# A minibinder on the surface of a Rhizobium NUDIX hydrolase

The binder covers a patch of a Rhizobium NUDIX hydrolase made of several strands, the start of a helix and the surrounding loops. Aromatic and aliphatic side chains lie there among arginines, a lysine and exposed backbone groups. All structures and effects on binding described here are computed, and however reasonable they look, none has been measured.

Target sequence: MSEAPGQAYLPNAAMLAAQGGYPALRPRDAATLLLLRRDQGKVQVLSGRRSGSHKFMPGVYVFPGGRRDPTDSRIVVSGTLAEAIARKLAYKSGPRMTQARMRALAVAAIRETYEEAGIAIGLPHGKLEAALPFTPNLSPLRLVGRAITPPGRSRRFDTRFFALFADEVNVDLTGLRPSAELDALEWVNVDEIGDLKMPGITLAILADIGAMLKISPELTVDLPVPFYYMRSGKFIREEI

Starting sequence of the 74-residue binder: SGEIMTEEQLSDLFWKLQRRIVQKNPQFALNFFGDDERAEKLFEKFKEKFKDLKVKKFTDEELDELRRQMEELV

Folding the sequences together gives this model.
């Protein structure tokens, strides 16, 4: 990298893209939901095909999810996150991981599932002024993973992976429908995904939840939770 | 001799090998997380490395060797 006086002090995004690196960005909060159902002794997870911004990626399946939105902290909810989940959300999250932020992460997972797949997890209401047509129910949520995008990437996320069983709280699955973000939806056996194309982290989390289900078919909140990140140039998987 | 693999066939192989990488070494899952541009660049390297690969039904041993070669690009 050559430096021009005054302009090369902080490389711009185009220069870093040419070198294959980006400035150290702060990761943005994100949340994902593994919506589970039980079918004849098998556990299936809802997956959606990303509609693409890149030709290579349009056929890739992921779980519903997205960034935490400022409005998520203002949505009225029912139920509470279990204390064990709150403790794990606070782990390596800094002093600004407040209870309100933890609730907002959980709301984001539920809101994104509604927006991208049409599934409302909570009690319907008729309040037209509310951000969602239902009151999200946080009580059935488990935390099943966390992953932080490595530094040097063009976009970075600190993603929390929540899970819940649809039958546990009588989720109405008849509302299931594709969206602009997920243009096809599939129920995928946790134990066998077939030939679906999935990003590496989606595959890893799916394998982790499969192992968790063998230990605890109900996914107790005290199970170790996988946490994927990079430190000092090394990829790390730890359990929290 | 068989035909050289098309881009679509190479894409299918790439995703199959990526799955094998993550299954064997879960800590590498982050190489394919949250960065479509990185995945696309890796696929371009993959296409160049395997541009002469012929269509065939690969054995498990052959897939594992291809996996190792793909890991060198990661």

Each round makes one change to the parent sequence, the best binder up to that point, and is compared with it.

## Helix 3 and the loop before it

Round 1. What follows from changing E to D at position 40, in binder helix 3?

Prediction: Affinity decreases. E40 only grazes the target's H54 and F56, and the shorter aspartate only grazes M57. Elsewhere, hydrogen bonds from binder L30 and E37 to target R153 and Y22 disappear, which may matter more than the local difference. E40 stays.

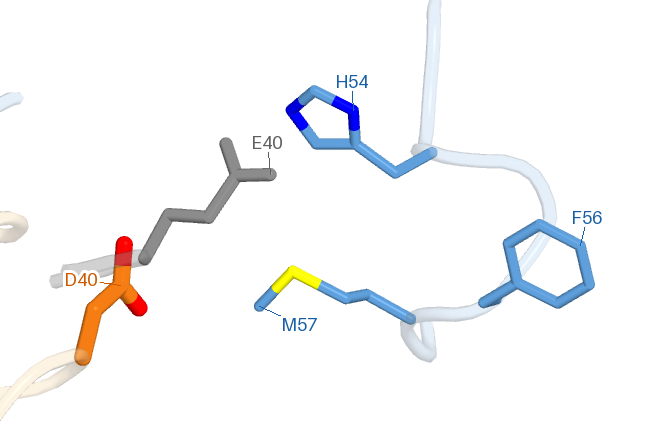
E to D at position 40 beside target H54, F56 and M57, with the old side chain gray, the new one orange and target residues blue. The close-ups each come from a single predicted structure, whose polar contacts are dashed; the description keeps to bonds found in a majority of the models.

Round 2. How does the binder respond to F to H at position 33, in the loop after helix 2?

Prediction: Affinity increases. Phenylalanine lies against the target's A147, I148, T149 and I201. Histidine keeps most of this packing, hydrogen-bonds to target T159 and uses its backbone to bond with T149. A ring with polar nitrogens seems to suit a nonpolar site bordered by threonines. H33 enters the parent sequence.

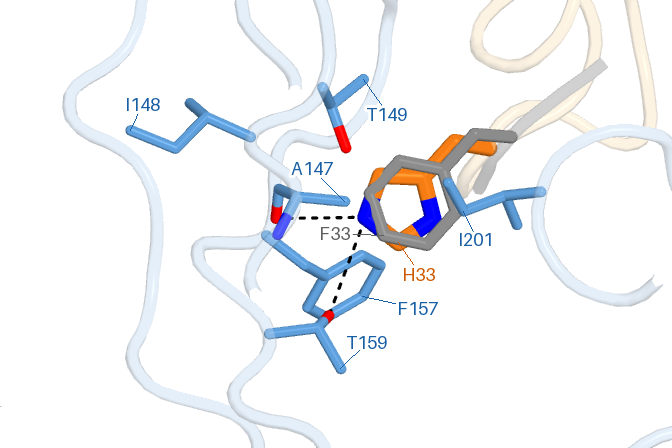
F to H at position 33, among target A147, I148, T149, F157, T159 and I201.

## Helix 2 and its adjoining loop

Round 3. What is the effect of A to L at position 29, in helix 2?

Prediction: There is an increase in affinity. Alanine touches only target I201, with which it shares a backbone-to-backbone hydrogen bond. Leucine preserves both contacts and also reaches G200, A204, Y228 and F235. The added nonpolar contact may help, though one comparison cannot show that the site needs bulk. L29 is carried forward.

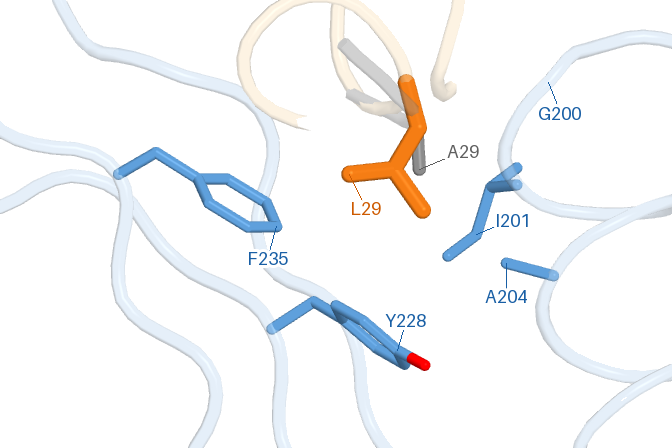
A to L at position 29, with target G200, I201, A204, Y228 and F235.

Round 4. What happens with N to L at position 31, also in helix 2?

Prediction: Affinity decreases sharply. The backbone of N31 hydrogen-bonds to target R153, whereas the leucine variant cannot be placed reliably on the target. Leucine has the same backbone groups, so that bond alone does not explain the result; the polar side chain may support the local shape. N31 is retained.

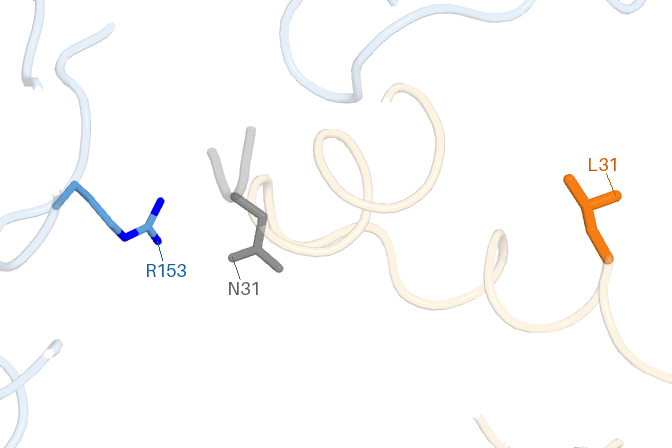
N to L at position 31 near target R153, with the variant laid onto the earlier pose.

Round 5. With L29 present, what does H to F at loop position 33 do?

Prediction: It causes a large decrease in affinity. Phenylalanine still fills the site and reaches the target's P150 and F235, but histidine's hydrogen bonds to A147, T149 and T159 are gone. Binder L29 also loses its backbone bond to target I201. As in round 2, the site appears to reward a ring that can hydrogen-bond, and H33 remains.

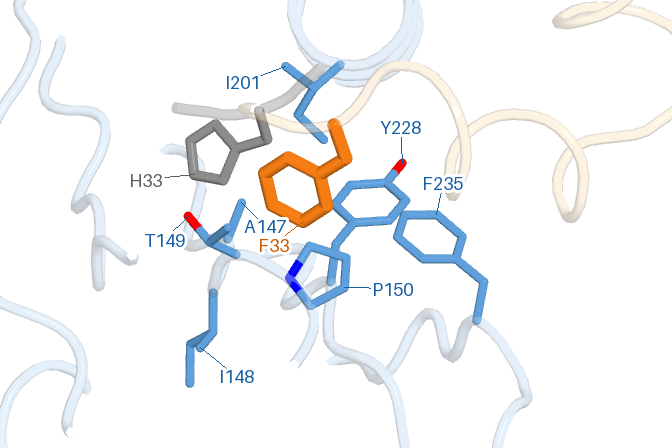
H to F at position 33, surrounded by target A147, I148, T149, P150, I201, Y228 and F235.

Round 6. How does L to G at position 29, in helix 2, affect binding?

Prediction: Affinity increases. Glycine gives up all of leucine's packing but keeps the backbone bond to target I201. Binder Q18 gains hydrogen bonds to the backbone of target M198 and G200, and binder V22 meets target L203, although N31 and H33 lose some bonds.

Leucine outperforms alanine and glycine outperforms leucine, so size alone cannot explain this position. All three share the backbone bond, and glycine may let helix 1 settle better. G29 joins the parent sequence.

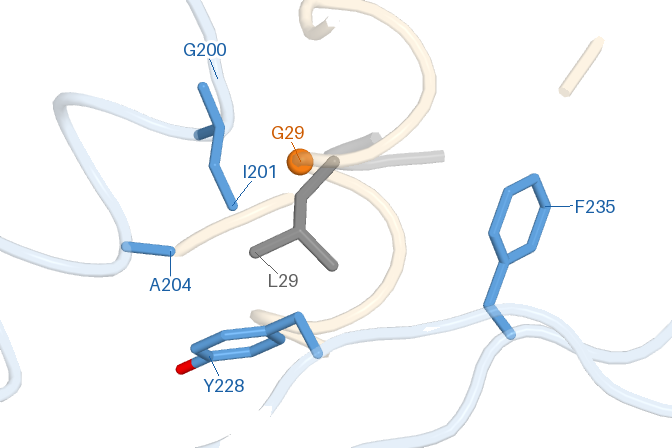
L to G at position 29, with target G200, I201, A204, Y228 and F235.

## Helix 1 and the margins of the interface

Round 7. What comes of V to N at position 22, in helix 1?

Prediction: Affinity decreases greatly. Valine rests on the target's G200, L203 and A204. With asparagine the binder shifts, the residue merely brushes target Y9, P11 and G200, and binder Q18 loses its two bonds to the target backbone. A polar amide probably fits this nonpolar patch poorly. V22 is kept.

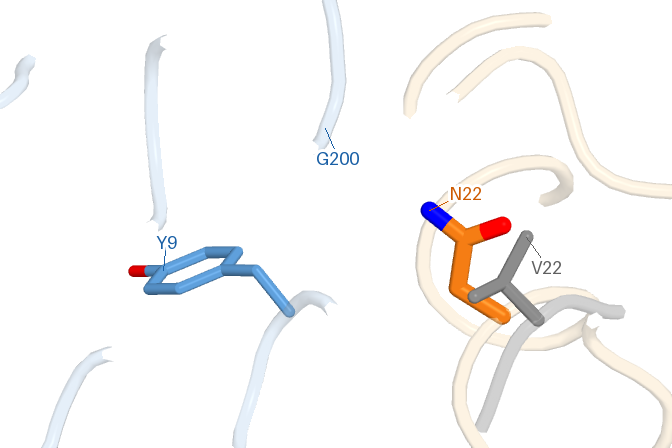
V to N at position 22 near target Y9 and G200, with the old binder laid onto the new pose.

Round 8. And W to V at position 15, in the same helix?

Prediction: A steep decrease in affinity follows. Tryptophan spreads across the target's M57, V60, K197 and M198, and with valine no dependable binding pose emerges. Valine is hydrophobic too, but is probably too small to bridge these two target loops. The parent sequence keeps W15.

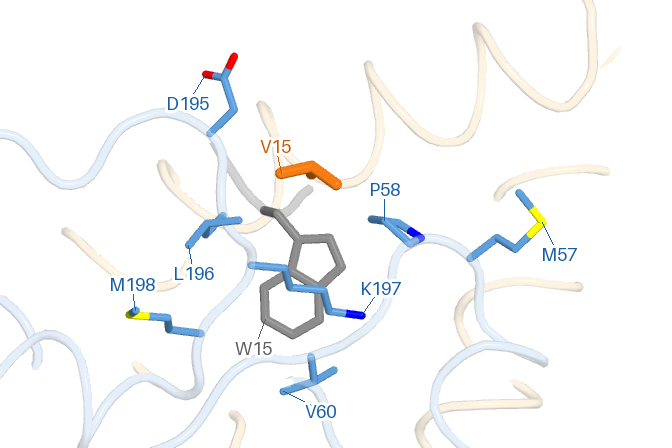
W to V at position 15, with target M57, P58, V60, D195, L196, K197 and M198.

Round 9. What does R to M at position 67, in helix 4, bring?

Prediction: Affinity decreases by a wide margin. Neither side chain has a lasting contact with the target, so direct interactions do not explain it. Binder H33 loses hydrogen bonds to target T149 while gaining one to A147, suggesting an indirect effect through the binder's shape. R67 stays.

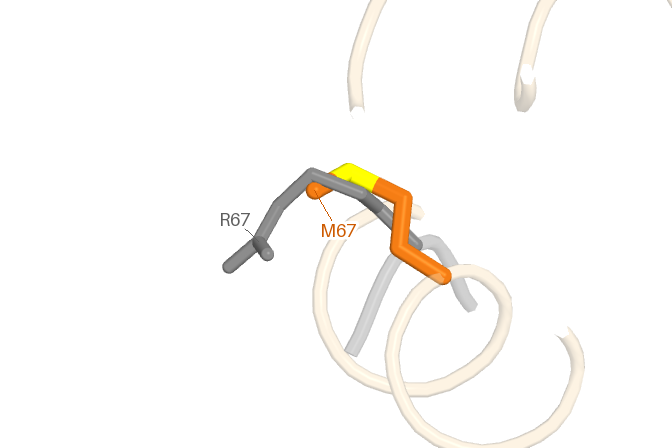
R to M at position 67, with no target residue close enough to draw.

Round 10. How does S to Y at position 11, in helix 1, fare?

Prediction: The change decreases affinity. Serine scarcely reaches target K197, while tyrosine lies against M57, P58 and K197 and hydrogen-bonds to the P58 backbone. However, binder H33 loses contacts with target T149, R153 and F157. The local gain may come at the expense of the loop's fit, and S11 is retained.

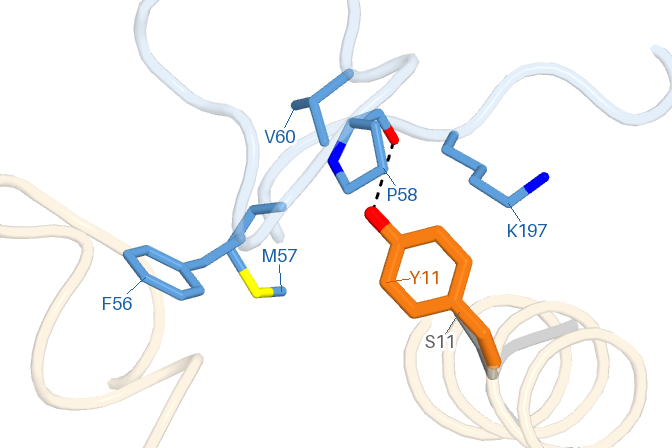
S to Y at position 11, beside target F56, M57, P58, V60 and K197.

Round 11. What results from F to W at position 43, in helix 3?

Prediction: Affinity decreases strongly. F43 touches target F56 in the starting design, but neither ring holds a target contact in this comparison. Binder F32 comes away from target P199 and G200, and binder Q18 loses its bond to G200. The larger ring may disturb the binder's own packing. F43 remains.

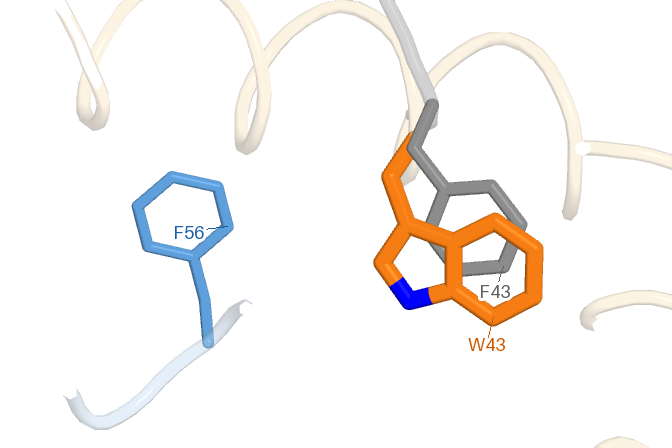
F to W at position 43, near target F56.

Round 12. What about E to M at position 71, in helix 4?

Prediction: Affinity decreases. Glutamate makes no persistent target contact, and methionine only skims target G6 and Y9. Farther off, binder H33 and D35 lose hydrogen bonds to the target's R153 and R155. The local contacts offer no clear cause. E71 is kept.

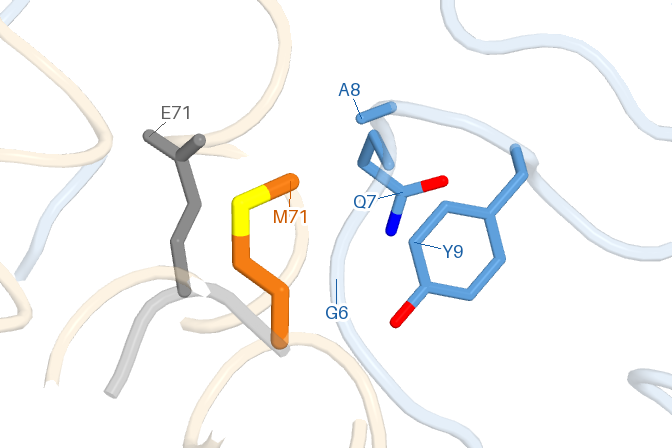
E to M at position 71, near target G6, Q7, A8 and Y9.

Round 13. How does R to Y at position 19, in helix 1, alter binding?

Prediction: The decrease in affinity is large. Arginine lies along the target's I193 and L203 and hydrogen-bonds to the G194 backbone, while tyrosine maintains no target contact. A long, flexible chain with a hydrogen-bonding tip can apparently do both jobs where a rigid ring cannot. R19 stays.

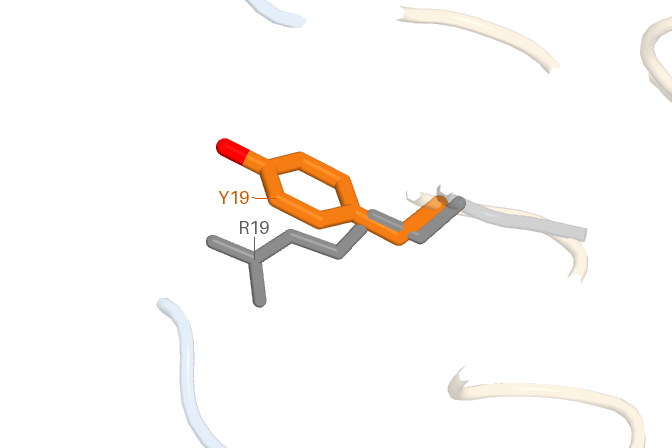
R to Y at position 19, with the old binder laid onto the new pose and no target residue close enough to draw.

## The faces of helices 2 and 3

Round 14. What is the outcome of N to K at position 31, in helix 2?

Prediction: Affinity decreases. Both side chains rest against target F235, but with lysine, binder F32 loses contact with target P199 and G200, and binder H33 with target A147. Together with round 4, this suggests that the compact asparagine helps shape the following loop. N31 remains.

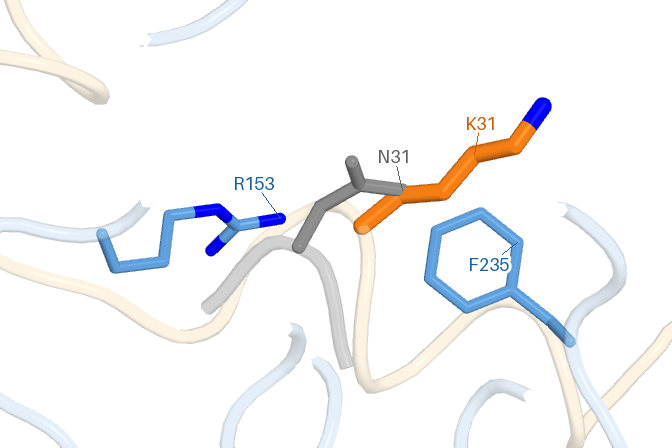
N to K at position 31, with target R153 and F235.

Round 15. What does D to S at position 36, in helix 3, do?

Prediction: Affinity decreases drastically. Aspartate forms a salt bridge with target R50, whereas the serine variant has no trustworthy pose. Short and uncharged, serine cannot replace that pairing, which probably helps locate helix 3. D36 is retained.

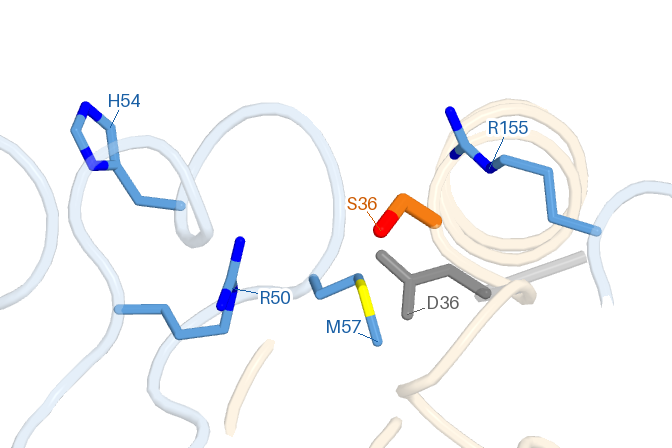
D to S at position 36, among target R50, H54, M57 and R155.

Round 16. How does the binder fare with E to L at position 37, in helix 3?

Prediction: There is a decrease in affinity. Glutamate both touches target Y22 and hydrogen-bonds to it, while leucine keeps only the packing. The missing bond is the likely cost, despite a new one from binder W15 to the backbone of target F56. E37 stays.

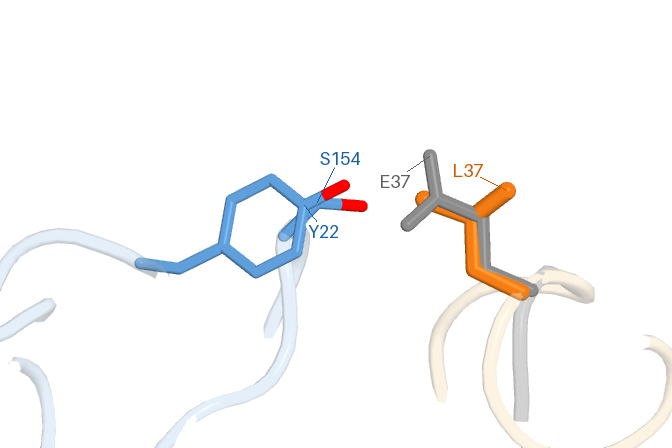
E to L at position 37, beside target Y22 and S154.

## The whole interface

The best design is the parent sequence from round 6, carrying F to H at position 33 and A to G at position 29. Its predicted affinity is far higher than that of the starting binder, and its interface is modelled with confidence.

Final sequence: SGEIMTEEQLSDLFWKLQRRIVQKNPQFGLNFHGDDERAEKLFEKFKEKFKDLKVKKFTDEELDELRRQMEELV

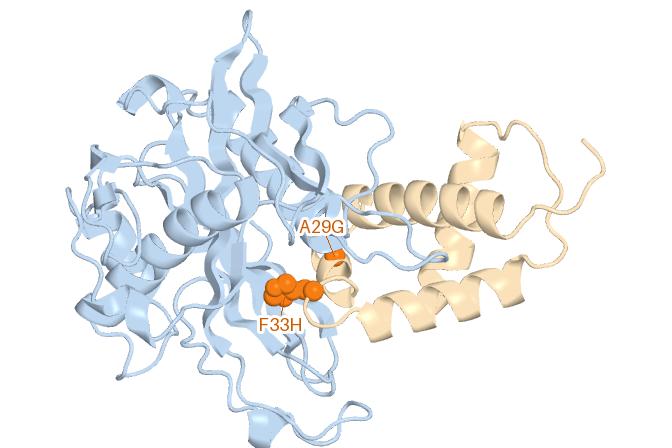
The final complex, with the target pale blue, the binder pale orange and side chains that differ from the start shown as orange spheres.

On binder helix 1, the predictions favor a large aromatic at position 15 to span target M57, V60, K197 and M198, an arginine at 19 to combine packing with a bond to target G194, and a small hydrophobe at 22 against target G200, L203 and A204. Binder D12, paired with target K197, and binder Q18, bonded to the target backbone, support this face but are not tested directly.

In the middle of the binder, they favor glycine at 29 with its backbone bonded to target I201, asparagine at 31, and histidine at 33 to pack and hydrogen-bond around target T149 and T159. Binder L30, also untested, sits against target P150, Y228, Y229 and F235. On helix 3 they favor acidic side chains: aspartate at 36 for target R50, glutamate at 37 for target Y22, and glutamate over aspartate at 40.

The changes to avoid are shrinking binder W15, making position 22 polar, and removing the charge or hydrogen-bonding groups at 19, 33, 36 and 37. Extra contact is not enough, as tyrosine at 11 shows, and positions with no lasting target contact are not free to vary: the changes at 43, 67 and 71 all decrease predicted affinity.